Questions About an Antibody Fv on a Bacterial HTH cro/C1-Type Domain Protein

Target, a bacterial HTH cro/C1-type domain-containing protein: MNYGKAIKILRSAKNLEQQELAKKIGLDSSYISLIENGKRKPSPKTIEKISESLSIPKHLLLLLASDEKDLKNVPKNESATIGKQLLEILISSQNVGA
Starting binder, an antibody Fv with heavy and light variable domains: VH: QVQLQESGPGLVKPSETLSLTCTVSGGSISNNFYSWGWIRQPPGKGLEWIGSIFFFGTLVYNPSLKSRVTISVDTSKNQFSLKMNSMTAADTAVYYCARSDLVVDDEKDRLLLMGFGYWGQGTLVTVSS VL: QSALTQPPSVSGAPGQRVAISCTGSSAKIGRILFVHWYQQLPRTAPKLLIYGGSNRPSGVPDRFSGSQSGTSASLVITGLQPEDEADYFCQSLLATSFFWVFGTGTKVTVL

The predicted pose of the binder on its target:
Amino acid sequence: MNYGKAIKILRSAKNLEQQELAKKIGLDSSYISLIENGKRKPSPKTIEKISESLSIPKHLLLLLASDEKDLKNVPKNESATIGKQLLEILISSQNVGA
Amino acid sequence: QVQLQESGPGLVKPSETLSLTCTVSGGSISNNFYSWGWIRQPPGKGLEWIGSIFFFGTLVYNPSLKSRVTISVDTSKNQFSLKMNSMTAADTAVYYCARSDLVVDDEKDRLLLMGFGYWGQGTLVTVSS
Amino acid sequence: QSALTQPPSVSGAPGQRVAISCTGSSAKIGRILFVHWYQQLPRTAPKLLIYGGSNRPSGVPDRFSGSQSGTSASLVITGLQPEDEADYFCQSLLATSFFWVFGTGTKVTVL
């Protein structure tokens, strides 16, 4: 599981700095940096706080953190739905028009 | 260093089905941050995207080709494949497989979908009677 | 049919600046997202030059630059070199459908 990379991707998709995410969940920005760099494993409670503060499904975060072993247990129709959710988040992160 | 290699027949008869395989080495096809595509180029003409496997197996096809195209993955062989039914002379082209990455621009803290950063060398498919 | 239009050809002498436009129709494409540029030398696979409007992959010379505004994007080559003679394609993602679209292509000739 690579939680750090998944959290960095999702935070970046929401256009949040590490400091802003840390403030939203009541933690230090240094703690967020340690998680994203892979130097600290987040607790299940921290994962829940992050997913809630980013307004994303917790299972999307867990799937982005997953490796090959974790993916073999996910039904294809469920993972394809989550892949579409990631594409939608990615497109909405773009500041277009205005 | 990741490498992609297309394989399959170079000659297909009209109305038959094209079957191509892209073999990936130097990286895993199951990586959550990669997407995989098929692109073709008729001789002397431009590039046409055929379809992609986006993150988590999300399949998206070019709407002009969707009715006759299937893209699939074989994770045990680290391969993905293209199947295209009802081939005609207009389908004669060089066929490429390619990889696109999801990346974060650290300076701007922005999530980007790269274009196709890694390509196979291409394989010519001729449709001839 | 491509929703991204490029000039069929541009030319310049060595050392000059050339620009290639990539223009989408608002009726067909809506918004231009993640504009990418590719260089294709004869009988080779395309090579990614610019991604996300203006980012250069490692190994791409800084004389290649990209920009994007509204429904159009531009690739600029400064200090034109003989080895820059190639075909150039833009690419974008359609926001509502997630379809990739390549531009019509531009042949760059070095005089």

Domains of this family typically bind DNA through a helix-turn-helix. Here the antibody sits on a mostly helical face. Greasy residues fill much of it: Ile9, Leu63, Leu64, Leu86, Leu87, Leu90 and Ile91. Charged ones lie among them, including Lys5, Lys8, Arg11 and Glu68. Binder residues carry the prefix H: or L: for their chain, target residues carry none, and numbers simply run along each chain as shown.

In the starting design, the second heavy loop (CDR-H2) offers three phenylalanines, H:Phe54, H:Phe55 and H:Phe56, to the leucine-rich part of the site. CDR-H1 reaches Glu68, Lys5 and the backbone near Leu63. CDR-H3 mixes greasy side chains with acids that pair with Lys8 and Arg11. The light chain covers the end near Ile91 and Gln94. Every structure and every ranking below comes out of a prediction model, and nothing has been measured in an assay. Each variant is compared with the reference, meaning the best design so far.

Q: The first mutation is in CDR-L1: L:phenylalanine 34 to leucine. The side chain stays greasy but loses its ring. What happens?

A: The variant ranks higher and becomes the reference. L:Phe34 touches Leu90 and Gln94, while L:Leu34 keeps only Gln94. Its neighbor L:Leu33 now reaches Leu90, though L:Phe98 loses Glu88. Perhaps the smaller side chain leaves room for that neighbor.

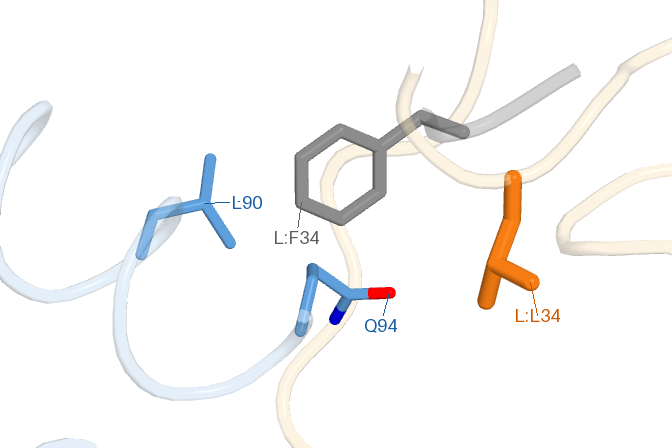
Close-up of L:phenylalanine 34 to leucine near target Leu90 and Gln94, with the old side chain gray, the new one orange and the target's residues blue. Only one of the repeated predictions is pictured each time, with dashes for its possible hydrogen bonds; a bond that most other predictions lack is treated as absent in the text.

Q: Next door in CDR-L1, what does L:leucine 33 to glycine do, taking the side chain away altogether?

A: It ranks far lower, so the reference stays. L:Leu33 lies against Leu90, Ile91 and Gln94. With glycine the model settles on no reliable placement, so there are no new contacts to read. A likely reason is the loss of greasy surface, since glycine has no side chain to offer.

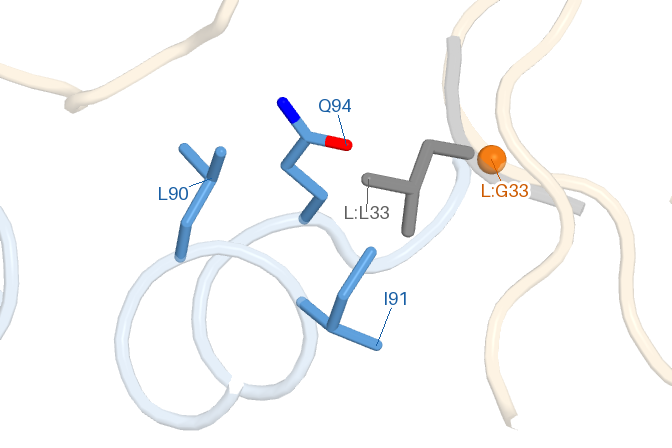
Close-up of L:leucine 33 to glycine near target Leu90, Ile91 and Gln94.

Q: Now two mutations come together: H:phenylalanine 55 to leucine in CDR-H2 and L:leucine 33 to alanine in CDR-L1. Can the site accept both trims?

A: This variant ranks far lower, and the reference is kept. Before the change, H:Phe55 rests on Leu86 and Leu87, and L:Leu33 on Leu90, Ile91 and Gln94. Afterward neither position has a dependable pose. Both mutations shrink a greasy side chain, which may be the trouble, but the pair cannot say which one matters more.

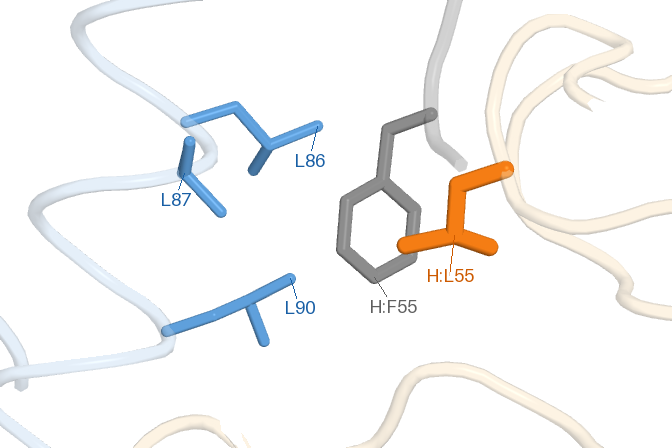
Close-up of H:phenylalanine 55 to leucine near target Leu86, Leu87 and Leu90.

Q: What if the trim falls one position earlier in CDR-H2, as H:phenylalanine 54 to leucine?

A: The variant ranks lower, and the reference does not change. H:Phe54 sits against Leu87, and leucine makes only a faint contact there. H:Phe56 picks up Leu86, but CDR-H1 loses ground: H:Ser30 lets go of Glu68, and H:Asn32 gives up its hydrogen bonds to the backbone of Leu63 and Leu64. The smaller, ringless side chain probably covers Leu87 less well.

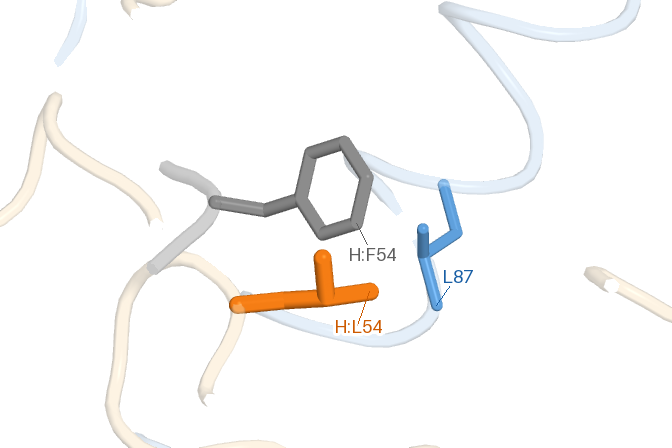
Close-up of H:phenylalanine 54 to leucine near target Leu87.

Q: The last phenylalanine of that trio is tested by H:phenylalanine 56 to methionine, which swaps a flat ring for a flexible chain. Is that a fair exchange?

A: It ranks lower, so the reference holds. H:Phe56 touches Leu63, Leu64, Leu71, Ser79, Ile82 and Gly83. Methionine keeps the last three and adds Val74, but it misses all three leucines. L:Leu33 also loses Leu90. It seems that a flexible chain does not replace the broad ring here.

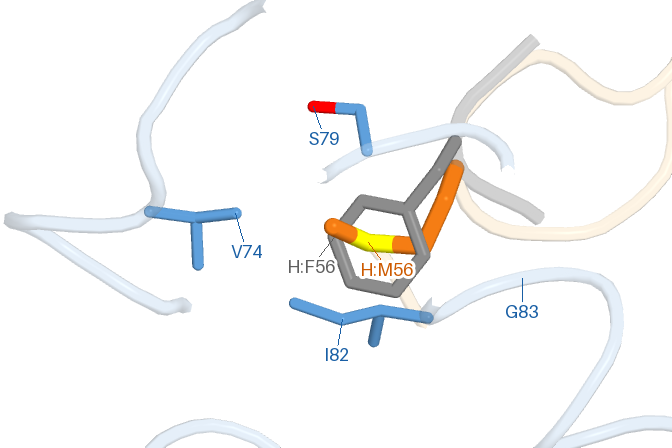
Close-up of H:phenylalanine 56 to methionine near target Val74, Ser79, Ile82 and Gly83, with the old binder laid onto the new pose.

Q: Another pair: H:serine 30 to asparagine in CDR-H1 and H:leucine 111 to phenylalanine in CDR-H3. One enlarges a polar side chain, the other a greasy one. How do they fare?

A: Together they rank lower, and neither is carried forward. H:Ser30 hydrogen-bonds to Glu68, but H:Asn30 holds nothing on the target consistently. H:Leu111 touches Ile9, Ser12, Ala13 and Leu90, and its backbone hydrogen-bonds to Gln94. H:Phe111 shifts to Ile9, Leu10 and Leu64. Nearby, H:Asp109 loses Ser12, while H:Leu113 and L:Leu33 lose Leu90. The bulkier ring may disturb its neighbors, but the pair does not separate the two effects.

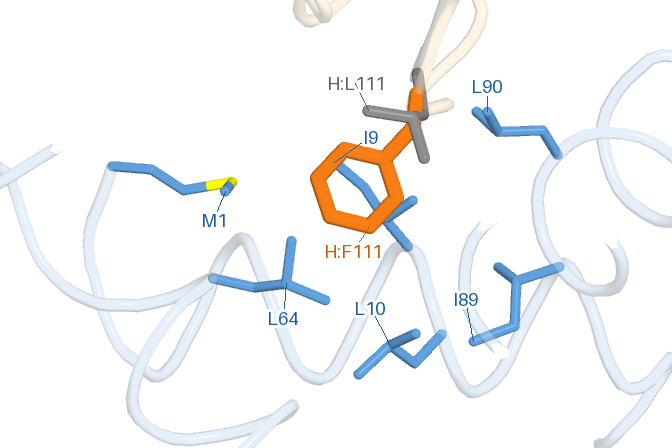
Close-up of H:leucine 111 to phenylalanine near target Ile9, Leu10, Leu64 and Leu90, with the old binder laid onto the new pose.

Q: H:aspartate 109 to glutamine, in CDR-H3, removes a negative charge. What does that cost?

A: Nothing clear: the variant ranks about level with the reference, which stays. H:Asp109 forms a salt bridge with Arg11 and a hydrogen bond to Ser12. H:Gln109 still hydrogen-bonds to Arg11, touches Asn15 and Glu17, and gains a hydrogen bond from its own backbone to Asn15. Elsewhere, H:Leu102 loses Leu86 and L:Leu33 loses Leu90. The new polar contacts may make up for the lost charge pairing.

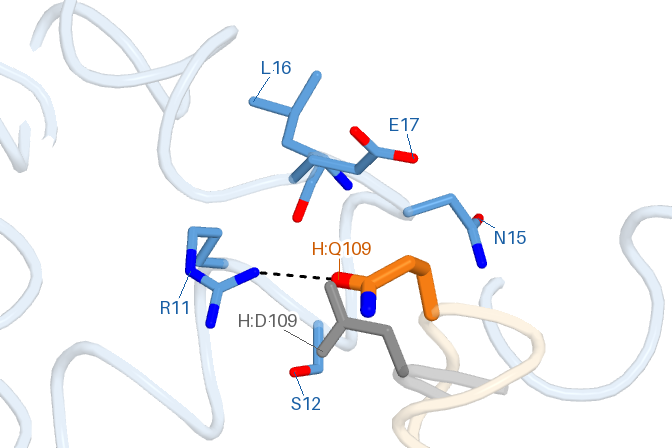
Close-up of H:aspartate 109 to glutamine near target Arg11, Ser12, Asn15, Leu16 and Glu17.

Q: In CDR-L3, L:alanine 95 to phenylalanine puts a large ring where there is a small side chain. Does the extra surface help?

A: No, it ranks far lower, and the reference remains. L:Ala95 only grazes Ile91, whereas L:Phe95 lies against Ile91 and Asn95. L:Leu93 gains Ile91 too, while L:Leu33 loses Leu90. The contacts alone do not explain so large a drop.

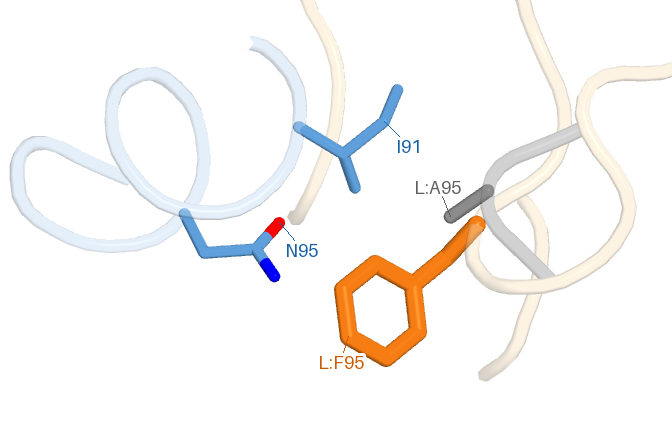
Close-up of L:alanine 95 to phenylalanine near target Ile91 and Asn95.

Q: H:asparagine 32 to glutamine, in CDR-H1, keeps the same polar group on a slightly longer arm. Does the length matter?

A: The variant ranks far higher and becomes the new reference. H:Asn32 uses its side chain to hydrogen-bond to the backbone of Leu63, Leu64 and Ser66. H:Gln32 keeps all of that and also touches Leu64 and Leu71. H:Asn31 gains a hydrogen bond to Glu68. In return, H:Ser30 loses Glu68, H:Leu102 loses Ile9 and L:Leu33 loses Leu90. The likely advantage is reach without any loss of polarity.

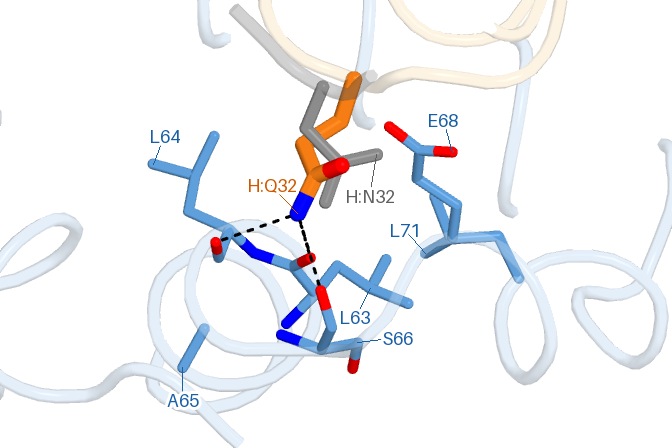
Close-up of H:asparagine 32 to glutamine near target Leu63, Leu64, Ser66, Glu68 and Leu71.

Q: Still in CDR-H1, what follows from H:phenylalanine 33 to tryptophan, one aromatic for a larger one?

A: It ranks far lower, so H:Phe33 stays in the reference. Both side chains touch Lys5, Ile9 and Leu64. The visible losses are next door, where H:Gln32 gives up its hydrogen bond to the backbone of Leu63 and its contact with Leu64. The backbone of H:Asn31 gains a hydrogen bond to Glu68. The larger ring system may crowd its neighbor.

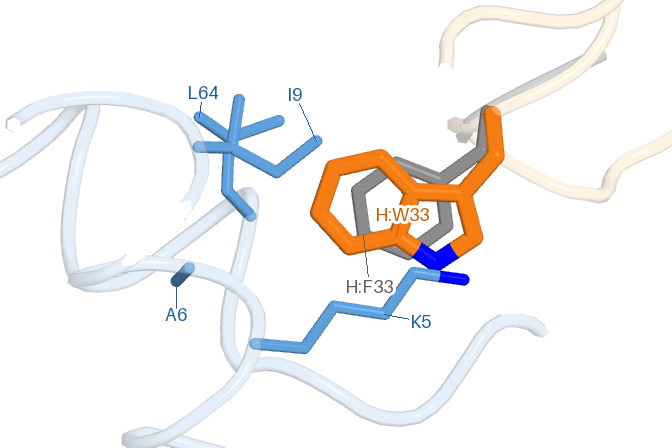
Close-up of H:phenylalanine 33 to tryptophan near target Lys5, Ile9 and Leu64.

Q: Back at the neighboring position, H:glutamine 32 to isoleucine trades a polar side chain for a greasy one. With leucines close by, is that a good match?

A: The variant ranks far lower, and glutamine is kept. H:Gln32 hydrogen-bonds to the backbone of Leu63, Leu64 and Ser66 and touches Leu64 and Leu71. Isoleucine has only weak contact with these residues, and H:Asn31 loses its hydrogen bond to Glu68. The plain inference is that isoleucine's side chain cannot hydrogen-bond.

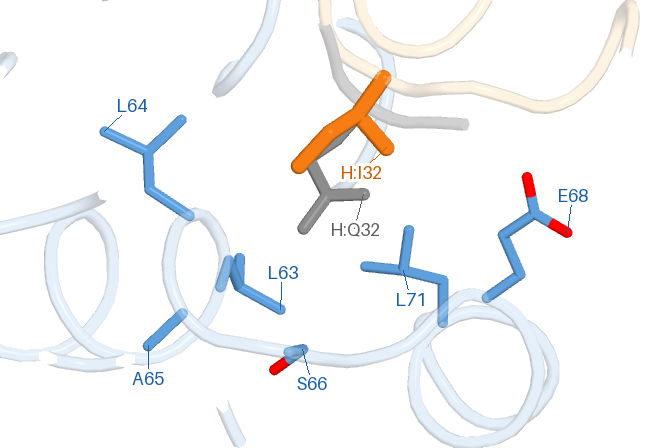
Close-up of H:glutamine 32 to isoleucine near target Leu63, Leu64, Ser66, Glu68 and Leu71.

Q: At the start of CDR-H1, H:serine 28 to arginine adds a positive charge. Does it change the ranking?

A: Hardly at all; it ranks about even, and the reference stays. H:Ser28 comes only marginally near Glu68, and H:Arg28 makes fuller contact with it. Opposite charges should attract, yet the model shows no salt bridge, which may be why the gain is missing.

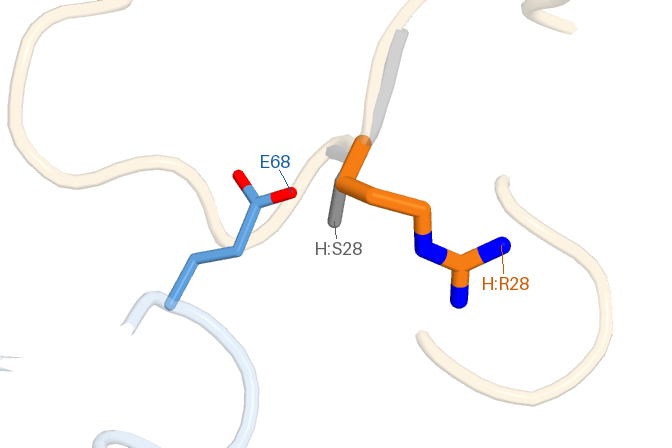
Close-up of H:serine 28 to arginine near target Glu68.

Q: Two mutations again: H:asparagine 31 to aspartate in CDR-H1 and H:aspartate 109 to asparagine in CDR-H3. One adds a negative charge and the other removes one. What is the net result?

A: The variant ranks much the same as the reference, which is kept. H:Asn31 hydrogen-bonds to Glu68, and H:Asp31 makes no lasting contact, perhaps because two negative charges repel. H:Asp109 gives up Arg11 and Ser12. As asparagine it touches Asn15, its side chain hydrogen-bonds to the backbone of Asn15 and Leu16, and its own backbone hydrogen-bonds to Asn15. A loss and a gain could be canceling, but the pair cannot prove it.

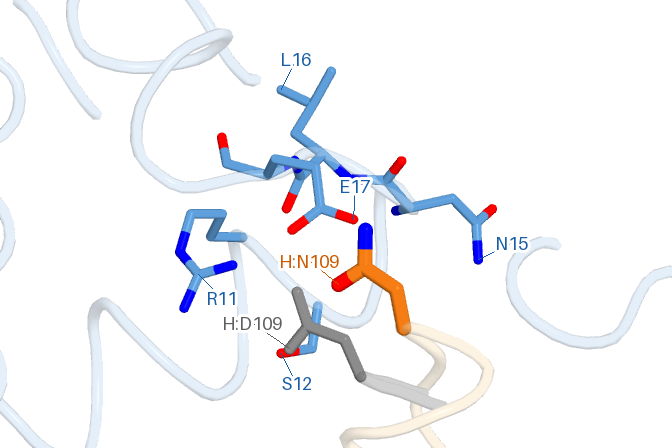
Close-up of H:aspartate 109 to asparagine near target Arg11, Ser12, Asn15, Leu16 and Glu17.

Q: What of H:leucine 102 to aspartate together with H:aspartate 109 to glutamate, both in CDR-H3? The first puts a charge in place of a greasy side chain, and the second only lengthens an acid.

A: The pair ranks far lower, and the reference is unchanged. Beforehand, H:Leu102 touches Leu86, and H:Asp109 pairs with Arg11 and Ser12. Afterward neither position is placed reliably. A charge beside greasy leucine is the likelier problem, but glutamate is not tested alone.

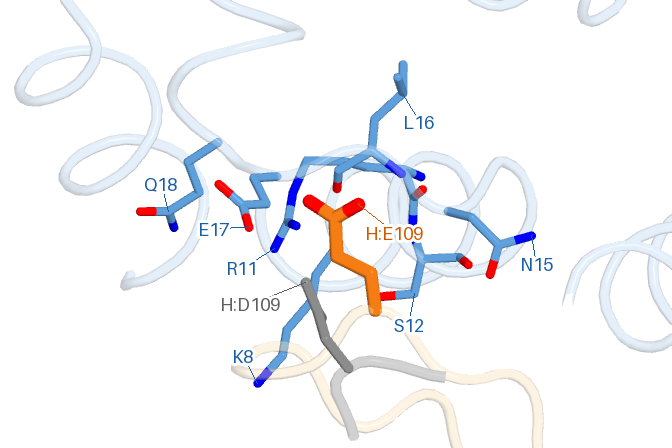
Close-up of H:aspartate 109 to glutamate near target Lys8, Arg11, Ser12, Asn15 and Leu16, with the variant laid onto the earlier design's pose.

Q: H:phenylalanine 33 to aspartate, in CDR-H1, places an acid where a ring is. Can charge do the ring's work?

A: It ranks far lower, and phenylalanine stays. H:Asp33 does form a salt bridge with Lys5, but it loses Ile9 and Leu64. H:Asn31 drops Glu68, and H:Gln32 drops the backbone of Leu63 and Leu64, while L:Phe98 gains Glu88. One charge pair apparently does not repay the lost greasy contact.

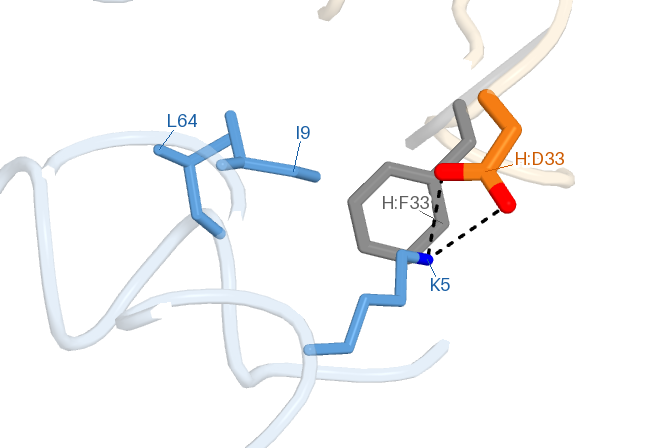
Close-up of H:phenylalanine 33 to aspartate near target Lys5, Ile9 and Leu64.

Q: In CDR-H3, H:leucine 111 to isoleucine only rearranges the same atoms. Does the shape matter?

A: The variant ranks lower, so the reference stands. Both side chains touch Ile9, Ala13 and Leu90, and both backbones hydrogen-bond to Gln94. Isoleucine even adds Ser12. The contacts give no reason for the drop.

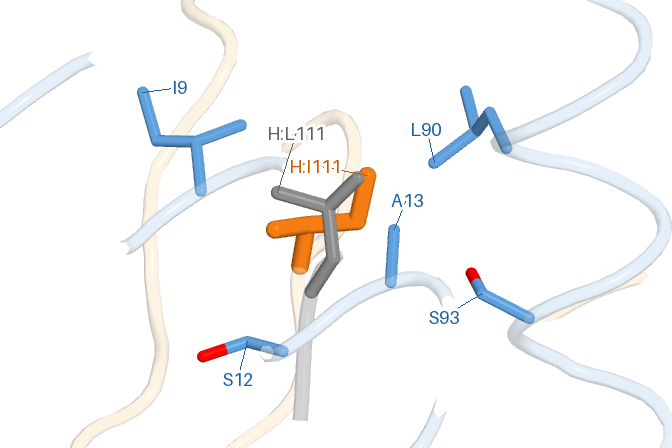
Close-up of H:leucine 111 to isoleucine near target Ile9, Ser12, Ala13 and Leu90.

Q: Then what does H:leucine 111 to glycine do, with no side chain left at all?

A: It ranks about equal, and the reference is retained. The contacts with Ile9, Ala13 and Leu90 go, and the backbone hydrogen-bonds to Ser12 and Ser93 instead of Gln94. H:Leu102 now reaches Ile9 and Leu90, and L:Leu93 reaches Ile91. Against that, H:Gln32 loses the backbone of Leu63, while H:Val104 and H:Asp109 lose Ser12. Neighboring greasy side chains may be covering for the missing one.

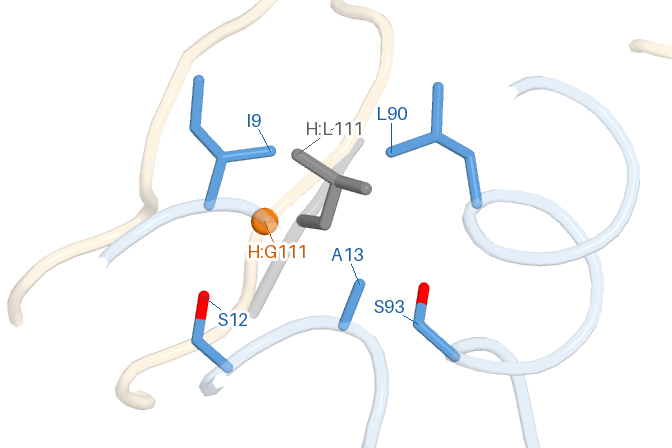
Close-up of H:leucine 111 to glycine near target Ile9, Ser12, Ala13, Leu90 and Ser93.

Q: Consider H:aspartate 109 to asparagine joined with H:leucine 111 to alanine, both in CDR-H3. How does this pair compare?

A: It ranks higher and becomes the reference. H:Asn109 trades Arg11 and Ser12 for Asn15 and the backbone of Leu16. H:Ala111 touches Ala13, and its backbone hydrogen-bonds to Ser93. H:Leu102 gains Ile9 and Leu90, and H:Phe55 gains Leu90. H:Gln32 loses the backbone of Leu63, and H:Leu113 loses Leu90. The smaller alanine may let its neighbors closer, but the credit belongs to the pair.

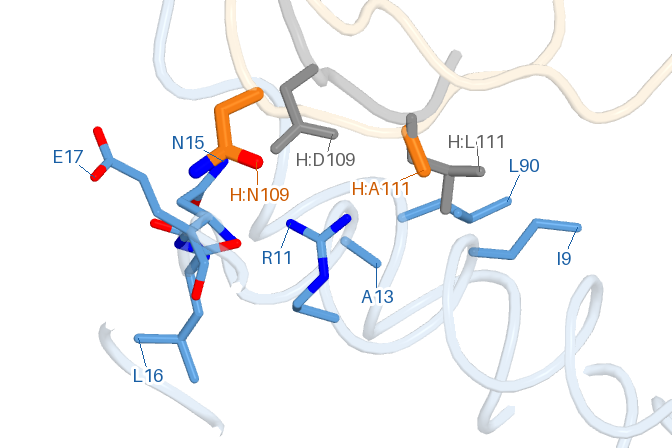
Close-up of H:aspartate 109 to asparagine and H:leucine 111 to alanine near target Ile9, Arg11, Ala13, Asn15, Leu16 and Leu90.

That last variant is the best design overall. It carries L:Leu34, H:Gln32, H:Asn109 and H:Ala111, ranks far higher than the starting design, and has a confidently predicted interface.

Final binder: VH: QVQLQESGPGLVKPSETLSLTCTVSGGSISNQFYSWGWIRQPPGKGLEWIGSIFFFGTLVYNPSLKSRVTISVDTSKNQFSLKMNSMTAADTAVYYCARSDLVVDDEKNRALLMGFGYWGQGTLVTVSS VL: QSALTQPPSVSGAPGQRVAISCTGSSAKIGRILLVHWYQQLPRTAPKLLIYGGSNRPSGVPDRFSGSQSGTSASLVITGLQPEDEADYFCQSLLATSFFWVFGTGTKVTVL

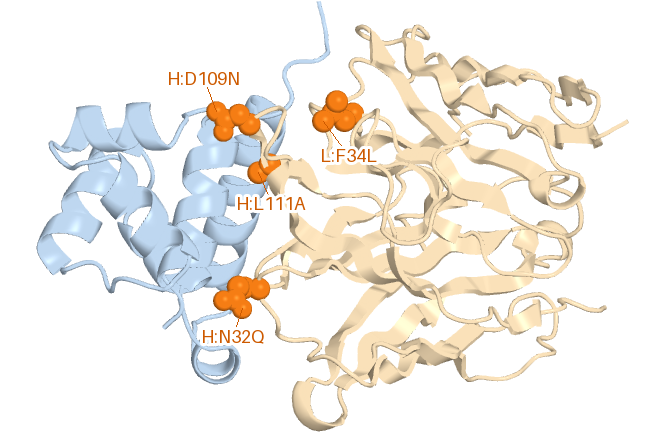
The whole final complex, with the target pale blue, the binder pale orange and the side chains that differ from the start shown as orange spheres.

So what does this target want from a binder? The predictions favor aromatic rings on the greasy helical face. H:Phe33 serves Ile9 and Leu64, and neither a larger ring nor an acid replaces it. H:Phe54 and H:Phe56 do better than the flexible greasy side chains tried there. H:Phe55 probably belongs with them, though its only replacement comes alongside another mutation.

Position H:32 needs a side chain that is both polar and long enough. It has to hydrogen-bond to the backbone around Leu64 and Ser66, and glutamine is predicted to do this better than asparagine or isoleucine. On the light chain, leucine suits positions 33 and 34, while position 95 favors a small alanine over a large ring.

CDR-H3 is more forgiving in places. Position H:109 accepts loss of its charge, since glutamine ranks level and asparagine appears in both a level pair and a better one. At H:111, glycine ranks level and alanine belongs to the better pair, while isoleucine ranks lower and phenylalanine falls within a lower pair, so added bulk or a changed shape looks unhelpful. H:Leu102 is best left greasy, though that lesson too rests on a pair. H:Val104 and H:Asp106, which meet Ile9 and Lys8, are never varied, so their importance remains open.

What the predictions advise against is trimming the greasy contacts at H:54 and L:33, putting charge in place of the ring at H:33, and assuming that more contact always ranks higher.